Target, a fibronectin type-III domain-containing protein from Dictyobacter: MVTSSHNEPGAGHNATLAGLRAKIYTTPTVHHNGVEGWTTYWQLSWEPIPAASRYLVYYATAEGVSATPHPTSEPQWRLSIATGIGSCETDRIEQEDYLLAAQLQVIIAAQFADGSLGTPSAPIAVGMILT

Starting nanobody, numbered sequentially along the chain: QVQLQESGGGSVQPGGSLTLSCAASGYNFEEQNFGWFRQAPGKENEGVAAISFIGRSRTYADSVKGRFTISRDNAKDTVYLRMNSLKPEDTAIYYCASIPAVNSEDFDVEYWGQGTQVTVSS

Co-folded model of the target and the binder:
């Protein structure tokens, strides 16, 4: 047994993400060619884990988990789940766009300074509202 | 390096059909939203259609609703624009663009193809 492995247990080292919240919102956008549009975002947030240096977000499907995660240094992450064209397009957000996003899931894990990972979250369906 | 290559343009009579393709390479196609845009001579750029990275959310300009269909095939890294019931006013250069879906340092920039000409005339 090697107690000096430097994967030392600490108060936050084995912590699972807590306080997960998710919301959907739409904001106007302007494309590089000057054409106006809109983007609907699904945004996750969670309680910071004090010892974490960053968080890794993995895509998950029934077929597996992505090999390359998306890092974020903030305890939040967002994903565009719909995008549209035209000006001031808030009234073009189709409710069905939100409901159809759910076949993709994400899993989030904290990463600590030594490169080790905390306990991954349960899968979270893209587009789900969590309050 | 991300690259977008449009194809499938050409000349067609009014009422005809064309399907445009946009082949993407160079990074995570599955994490991009895509749009089709067009510019006719002497006119401003116009958005035509957009599709979410999950392939379920589709939007269209009013001028093409019911006639055009955007789709994507993630296995082939390709986006399509099927254009039916074409009219002379659909004559334009059509551009494919990738629009970042993920808030990520690696993919925060739009990429645009070179365009493909569609001409609708008798």
């Amino acid at each position: 047994m090697v107690t000096s492995s430097h994967n030392e247990p600490g108060a936050g080292h084995n912590a699972t993400l807590a306080g997960l919240r998710a919301k959907i919102y739409t904001t106007p956008t302007v494309h590089h060619n000057g054409v106006e549009g809109w983007t609907t975002y699904w945004q996750l947030s969670w309680e910071p884990i004090p010892a974490a240096s960053r968080y890794l977000v993995y895509y998950a499907t029934a077929e597996g988990v992505s090999a390359t995660p998306h890092p974020t240094s903030e305890p939040q992450w967002r994903l565009s789940i719909a995008t549209g064209i035209g000006s001031c397009e808030t009234d073009r957000i189709e409710q069905e766009d939100y409901l159809l996003a759910a076949q993709l899931q994400v899993i989030i894990a904290a990463q600590f300074a030594d490169g080790s990972l905390g306990t991954p979250s349960a899968p979270i369906a893209v587009g789900m509202i969590l309050t | 390096q991300v690259q977008l290559q449009e194809s499938g343009g050409g000349s067609v009579q009014p009422g005809g059909s064309l399907t445009l393709s946009c082949a993407a390479s160079g990074y995570n196609f599955e994490e991009q939203n895509f749009g089709w845009f067009r510019q006719a001579p002497g006119k401003e750029n116009e958005g035509v259609a957009a599709i979410s990275f999950i392939g379920r959310s589709r939007t269209y300009a009013d001028s093409v609703k019911g006639r055009f269909t955007i789709s994507r095939d993630n296995a082939k890294d390709t986006v399509y624009l099927r254009m039916n019931s074409l009219k002379p006013e659909d004559t334009a250069i059509y551009y494919c663009a990738s629009i970042p879906a993920v808030n990520s340092e690696d993919f925060d920039v739009e990429y645009w193809g070179q365009g493909t000409q569609v001409t609708v005339s008798s």

All structures and binding effects reported here come from prediction, and none was measured.

## Variant 1: A50L

Binder A50, in CDR2, rested against T83 on a target strand. In essence, A50L left predicted binding about where it was, and the starting nanobody remained the parent sequence.

Leucine reached target H31, G84 and I85 as well as T83, but binder I99 and the E110 side chain lost their hold on H31. The gains and losses may have cancelled.

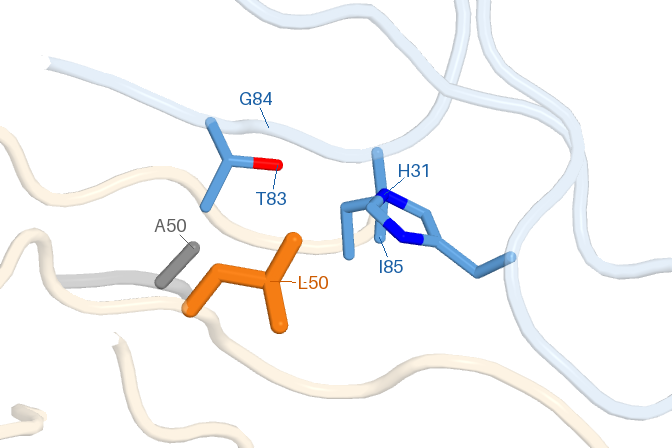
A50L beside target H31, T83, G84 and I85, with the old side chain in gray, the new one in orange and target residues in blue. Here and below, any dashes link polar atoms that lie close in one sampled model; a bond that most other predictions lack is treated as absent in the text.

## Variant 2: I54F

Binder I54, also in CDR2, only grazed L104 in a target loop. In simulations of the complex, the I54F variant was predicted to bind more favorably than the parent sequence, and it became the new parent.

Phenylalanine settled against L104, and binder F37 picked up target I85. The larger ring probably covered nonpolar surface that isoleucine could hardly reach.

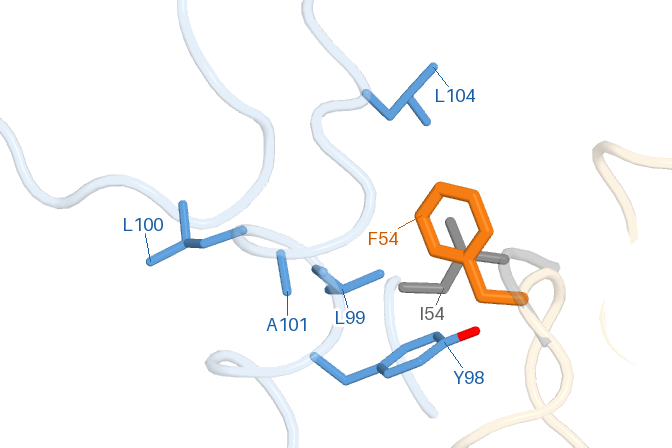
I54F with target Y98, L99, L100, A101 and L104.

## Variant 3: R56P

Binder R56, in CDR2, made only glancing contact with target E94 and Y98. R56P yielded a binder predicted to grip less firmly than the parent sequence, and it was dropped.

Proline found no lasting partner. Binder F54 gained target I81, A102 and V126, while binder I99 lost target H31. Proline restricts the backbone and may have reshaped CDR2 without contributing a contact itself.

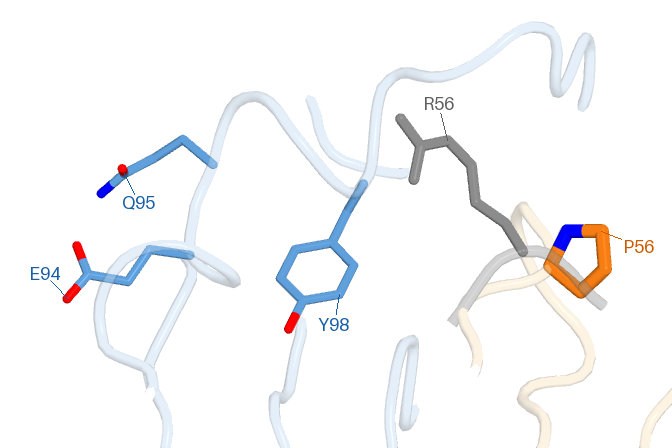
R56P with target E94, Q95 and Y98.

## Variant 4: P100G

Binder P100, in CDR3, had no persistent contact with the target. P100G pushed predicted binding downward and was not kept.

Glycine made no steady contact either, but the backbone hydrogen bond between binder A101 and target S80 disappeared. Binder V102 also left target H70, and binder E31 left target Y59. Proline's rigidity likely held its neighbors in position.

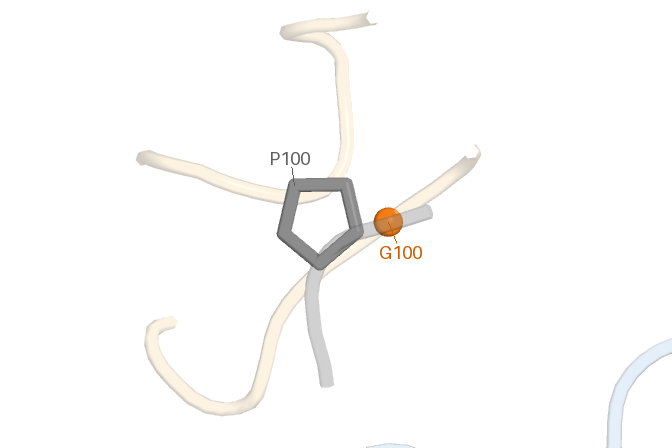
P100G, with no target residue close enough to be drawn.

## Variant 5: R56L

The parent sequence still carried R56, with its marginal reach to target E94 and Y98. In simulations of the complex, the R56L variant was predicted to bind more favorably, and it became the new parent sequence.

Leucine nestled against target I81 and L104. Binder E31 gained a hydrogen bond to target Y59, although binder F37 and I99 lost target I85 and H31, respectively. A flexible charged side chain had given way to one that apparently suited this nonpolar patch.

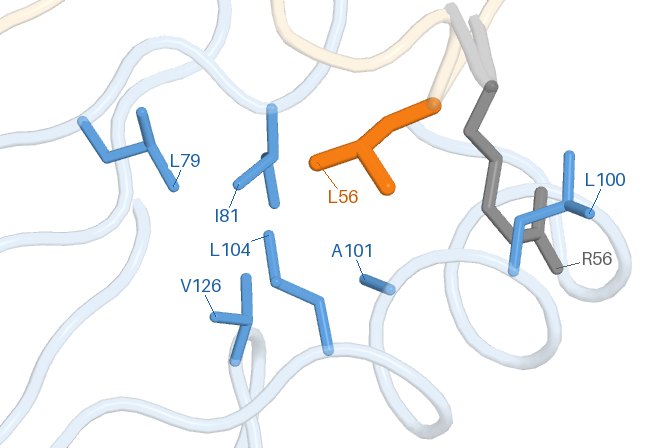
R56L with target L79, I81, L100, A101, L104 and V126, the old binder laid onto the new pose.

## Variant 6: E110G

Binder E110, in CDR3, lay against target H31 and H32, hydrogen bonding to H31 and to the backbone of H32. E110G gave a binder expected to hold the target far less firmly than the parent sequence, and it was discarded.

Glycine retained none of these contacts. Binder N45 and W112 also lost interactions with target N33, and binder E31 lost its hydrogen bond to target H70. Despite a few new contacts elsewhere, removing the carboxylate seemed to release a polar anchor.

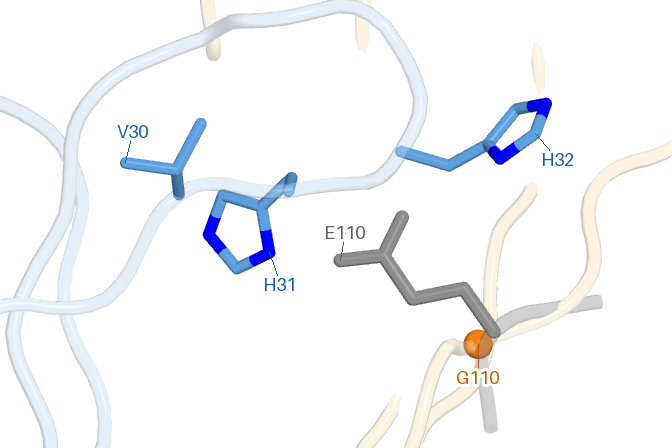
E110G with target V30, H31 and H32.

## Variant 7: L56Q

Binder L56 sat against target I81 and L104. L56Q drove predicted binding sharply downward, so leucine stayed.

Glutamine touched target L100 instead. Binder S57 lost target A82, and the hydrogen bonds from binder E31 to target Y59 and from binder N45 to the target N33 backbone were gone. Glutamine is close to leucine in size, which suggested that its polar amide was the problem.

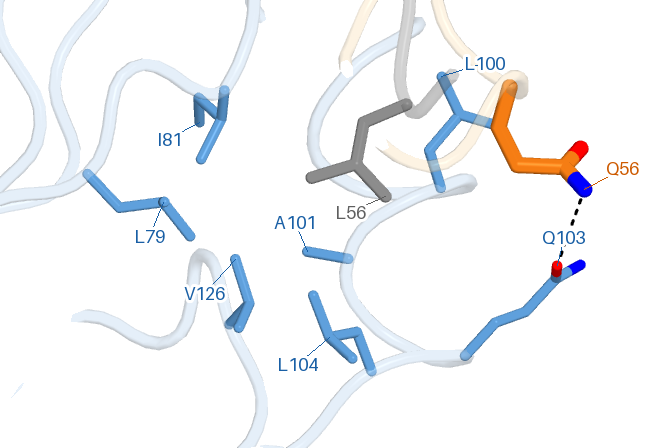
L56Q with target L79, I81, L100, A101, Q103, L104 and V126.

## Variant 8: L56G

This substitution removed the binder side chain lying against target I81 and L104 altogether. In the simulated complex, the L56G variant was computed to bind far less favorably than the parent sequence, and it was set aside.

Glycine merely brushed target D97 and L100, and the hydrogen bonds lost with glutamine were lost again. Together with the arginine, proline and glutamine results, this suggested that position 56 needed a nonpolar side chain long enough to reach the patch around target I81.

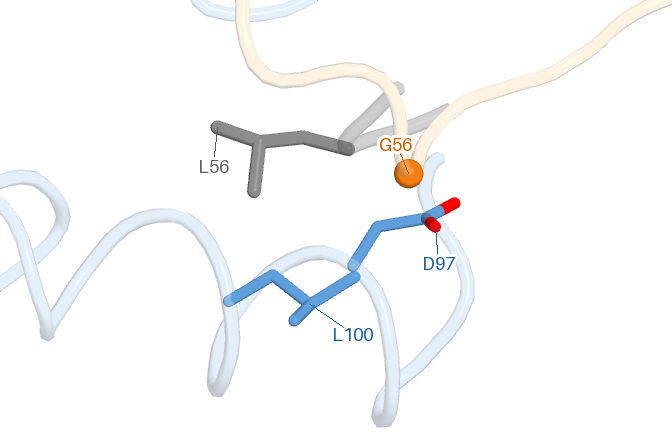
L56G with target D97 and L100, the old binder laid onto the new pose.

## Variant 9: S104I

Binder S104, in CDR3, only skimmed target Y41 and R78. S104I produced a binder with a much weaker predicted grip than the parent sequence, and it was not carried forward.

The nanobody adopted a different pose, in which isoleucine had no stable target contact. A bulky, branched residue may have disturbed the loop, but the contacts alone did not explain so large a change.

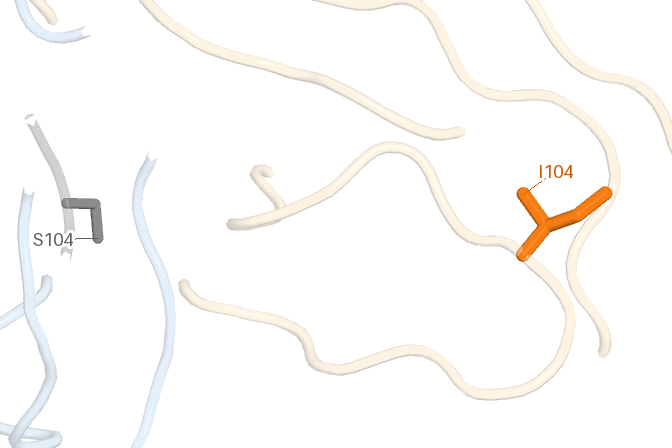
S104I, with the old binder laid onto the new pose and no target residue close enough to be drawn.

## Variant 10: T59I

Binder T59, in CDR2, touched target W38 and G84 and hydrogen bonded to the backbone of target T83. T59I sent predicted binding steeply down, and threonine was retained.

Isoleucine kept W38 but lost G84 and the hydrogen bond, and binder N45 lost its bond to the target N33 backbone. Both side chains are beta-branched, so the missing hydroxyl was the likeliest cause. New packing by binder L56, I99 and W112 did not compensate.

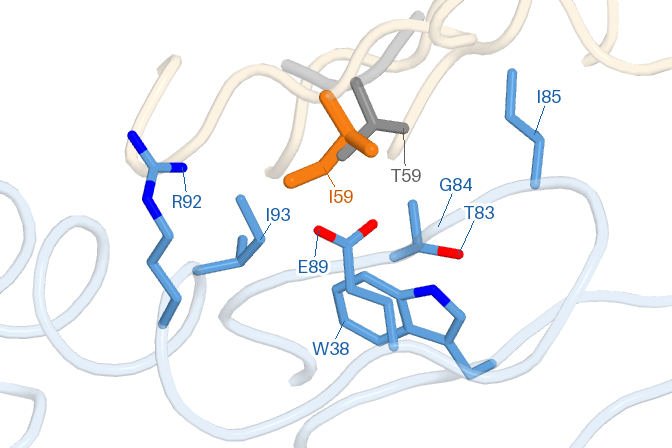
T59I with target W38, T83, G84, I85, E89, R92 and I93.

## Variant 11: F53V

Binder F53, in CDR2, contacted target Y59, L79 and L104. In the simulated complex, the F53V variant was predicted to bind more favorably than the parent sequence, and it was carried forward.

Valine kept only L79, while the neighboring binder F54 took over target Y59. Adjacent aromatic rings may have crowded each other, so that shrinking one let the other fit better.

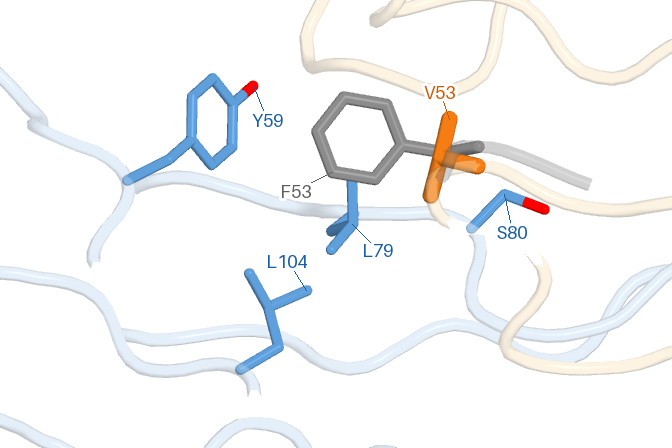
F53V with target Y59, L79, S80 and L104.

## Variant 12: A101G

Binder A101, in CDR3, formed a backbone-to-backbone hydrogen bond with S80 on a target strand. A101G yielded a binder predicted to grip more firmly than the parent sequence, and it was adopted.

Glycine preserved that bond. In CDR2, binder R58 gained target Y98, binder T59 traded target W38 for C88, and binder S52 lost a hydrogen bond to the target I81 backbone. Removing the methyl group may have let the nanobody settle differently, though the local contacts offered no clear explanation.

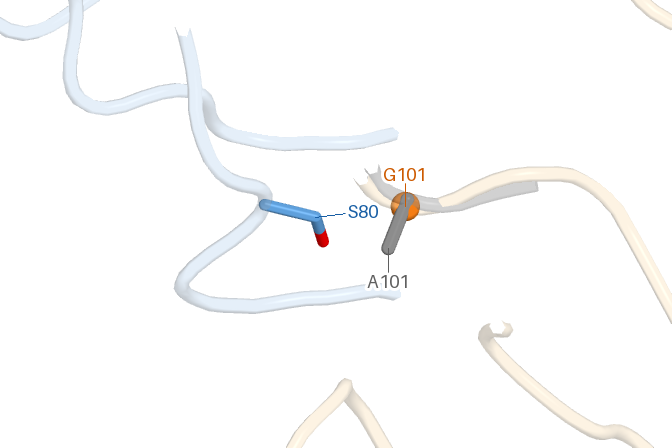
A101G with target S80.

## Variant 13: N103M

Binder N103, in CDR3, leaned on target W77 and shared a backbone hydrogen bond with target R78. N103M moved predicted binding downward and was dropped.

Methionine kept the backbone bond but lay against R78 instead of W77. Farther away, binder L56, R58 and T59 lost target L99, Y98 and C88, respectively. The longer side chain may have nudged the nanobody enough to loosen CDR2.

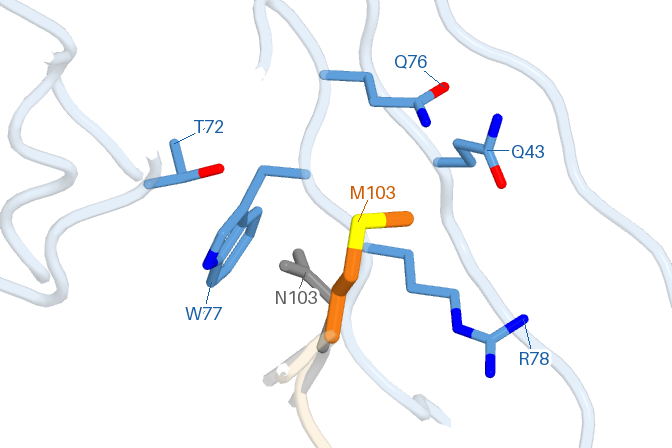
N103M with target Q43, T72, Q76, W77 and R78.

## Variant 14: S57R

Binder S57, in CDR2, touched target A82 and Q95 and hydrogen bonded to the target T83 backbone. In the modelled complex, the S57R variant was expected to bind less favorably than the parent sequence, which was kept.

Arginine held on to A82 and formed a salt bridge with target D97, but gave up Q95 and the hydrogen bond. Binder T59 regained target W38, while the CDR2 contacts with target L99, Y98 and C88 vanished. The salt bridge apparently could not repay the loss of serine's close fit.

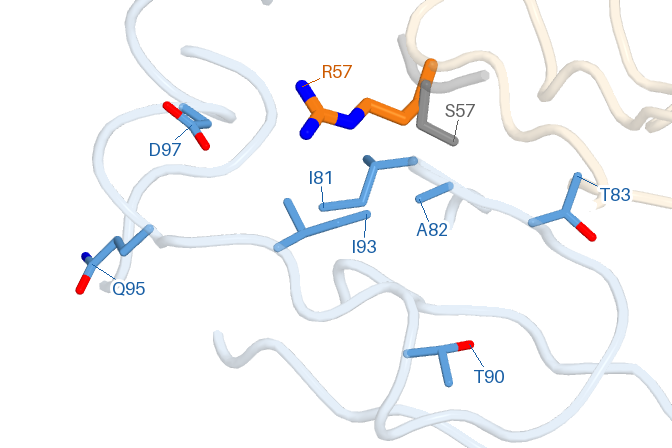
S57R with target I81, A82, T83, T90, I93, Q95 and D97.

## Variant 15: S52I

Binder S52, in CDR2, sat against target A82. S52I gave a binder expected to grip less firmly than the parent sequence, and serine stayed.

Isoleucine spread across target I81, A82 and T83, but binder N33 and A50 lost their contact with T83, and binder F37 lost target I85. The added bulk probably propped these binder residues away from the strand.

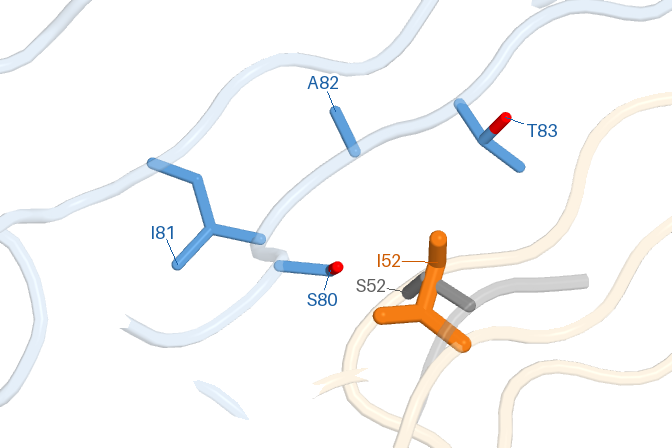
S52I with target S80, I81, A82 and T83.

## Variant 16: V102I

Binder V102, in CDR3, rested on target H70 and W77. V102I pushed predicted binding far downward and was not kept.

The variant could not be placed reliably on the target, so its contacts could not be interpreted. The site may have had no room for an extra methylene group, but that remained a guess.

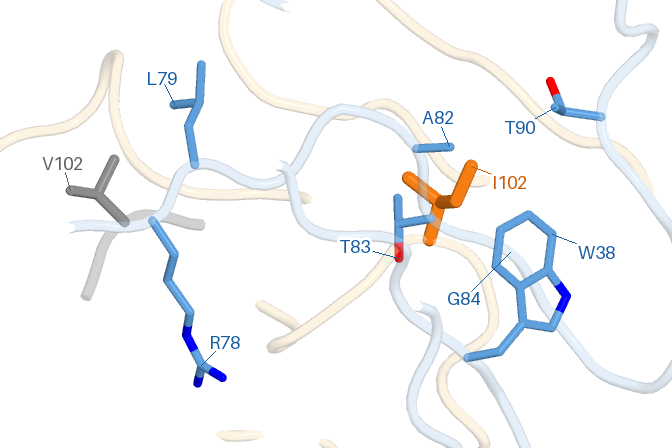
V102I laid onto the earlier design's pose, with target W38, R78, L79, A82, T83, G84 and T90.

## Overall design

The best design carried F53V/I54F/R56L/A101G. It was predicted to bind far more favorably than the starting nanobody, with a confidently modelled interface.

Final sequence: QVQLQESGGGSVQPGGSLTLSCAASGYNFEEQNFGWFRQAPGKENEGVAAISVFGLSRTYADSVKGRFTISRDNAKDTVYLRMNSLKPEDTAIYYCASIPGVNSEDFDVEYWGQGTQVTVSS

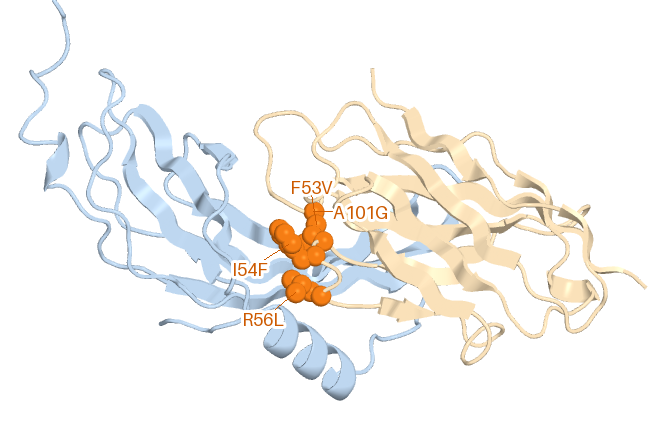
The whole final complex, with the target in pale blue, the binder in pale orange and side chains that differ from the start as orange spheres.

## What the predictions favored

The predictions favored well-sized nonpolar side chains in CDR2: V53 on target L79, F54 on target Y59 and L104, and L56 on target I81 and L99. Position 56 did best with leucine, ahead of charged, polar, proline or glycine alternatives.

Along target A82 to G84, small residues were preferred, with serine at binder 52 and 57 and threonine at 59. S57 and T59 both hydrogen bonded to the target T83 backbone. Extra bulk brought no predicted benefit at binder 50 and carried a cost at 52.

In CDR3, the favored arrangement was a rigid P100 followed by G101 and N103, whose backbones paired with target S80 and R78. Between them, V102 fitted against target H70 and W77, and the small polar S104 followed. Binder E110 supplied a carboxylate for target H31 and H32. Binder E31, N33, F37, N45 and W112 also contributed contacts, but were never varied.

The changes to avoid were those that removed the hydrogen-bonding groups at 57, 59 or 110, loosened the backbone at 100, or enlarged residues 102 to 104. New local contacts, even a salt bridge, did not improve predicted binding when they came at the expense of the surrounding interface.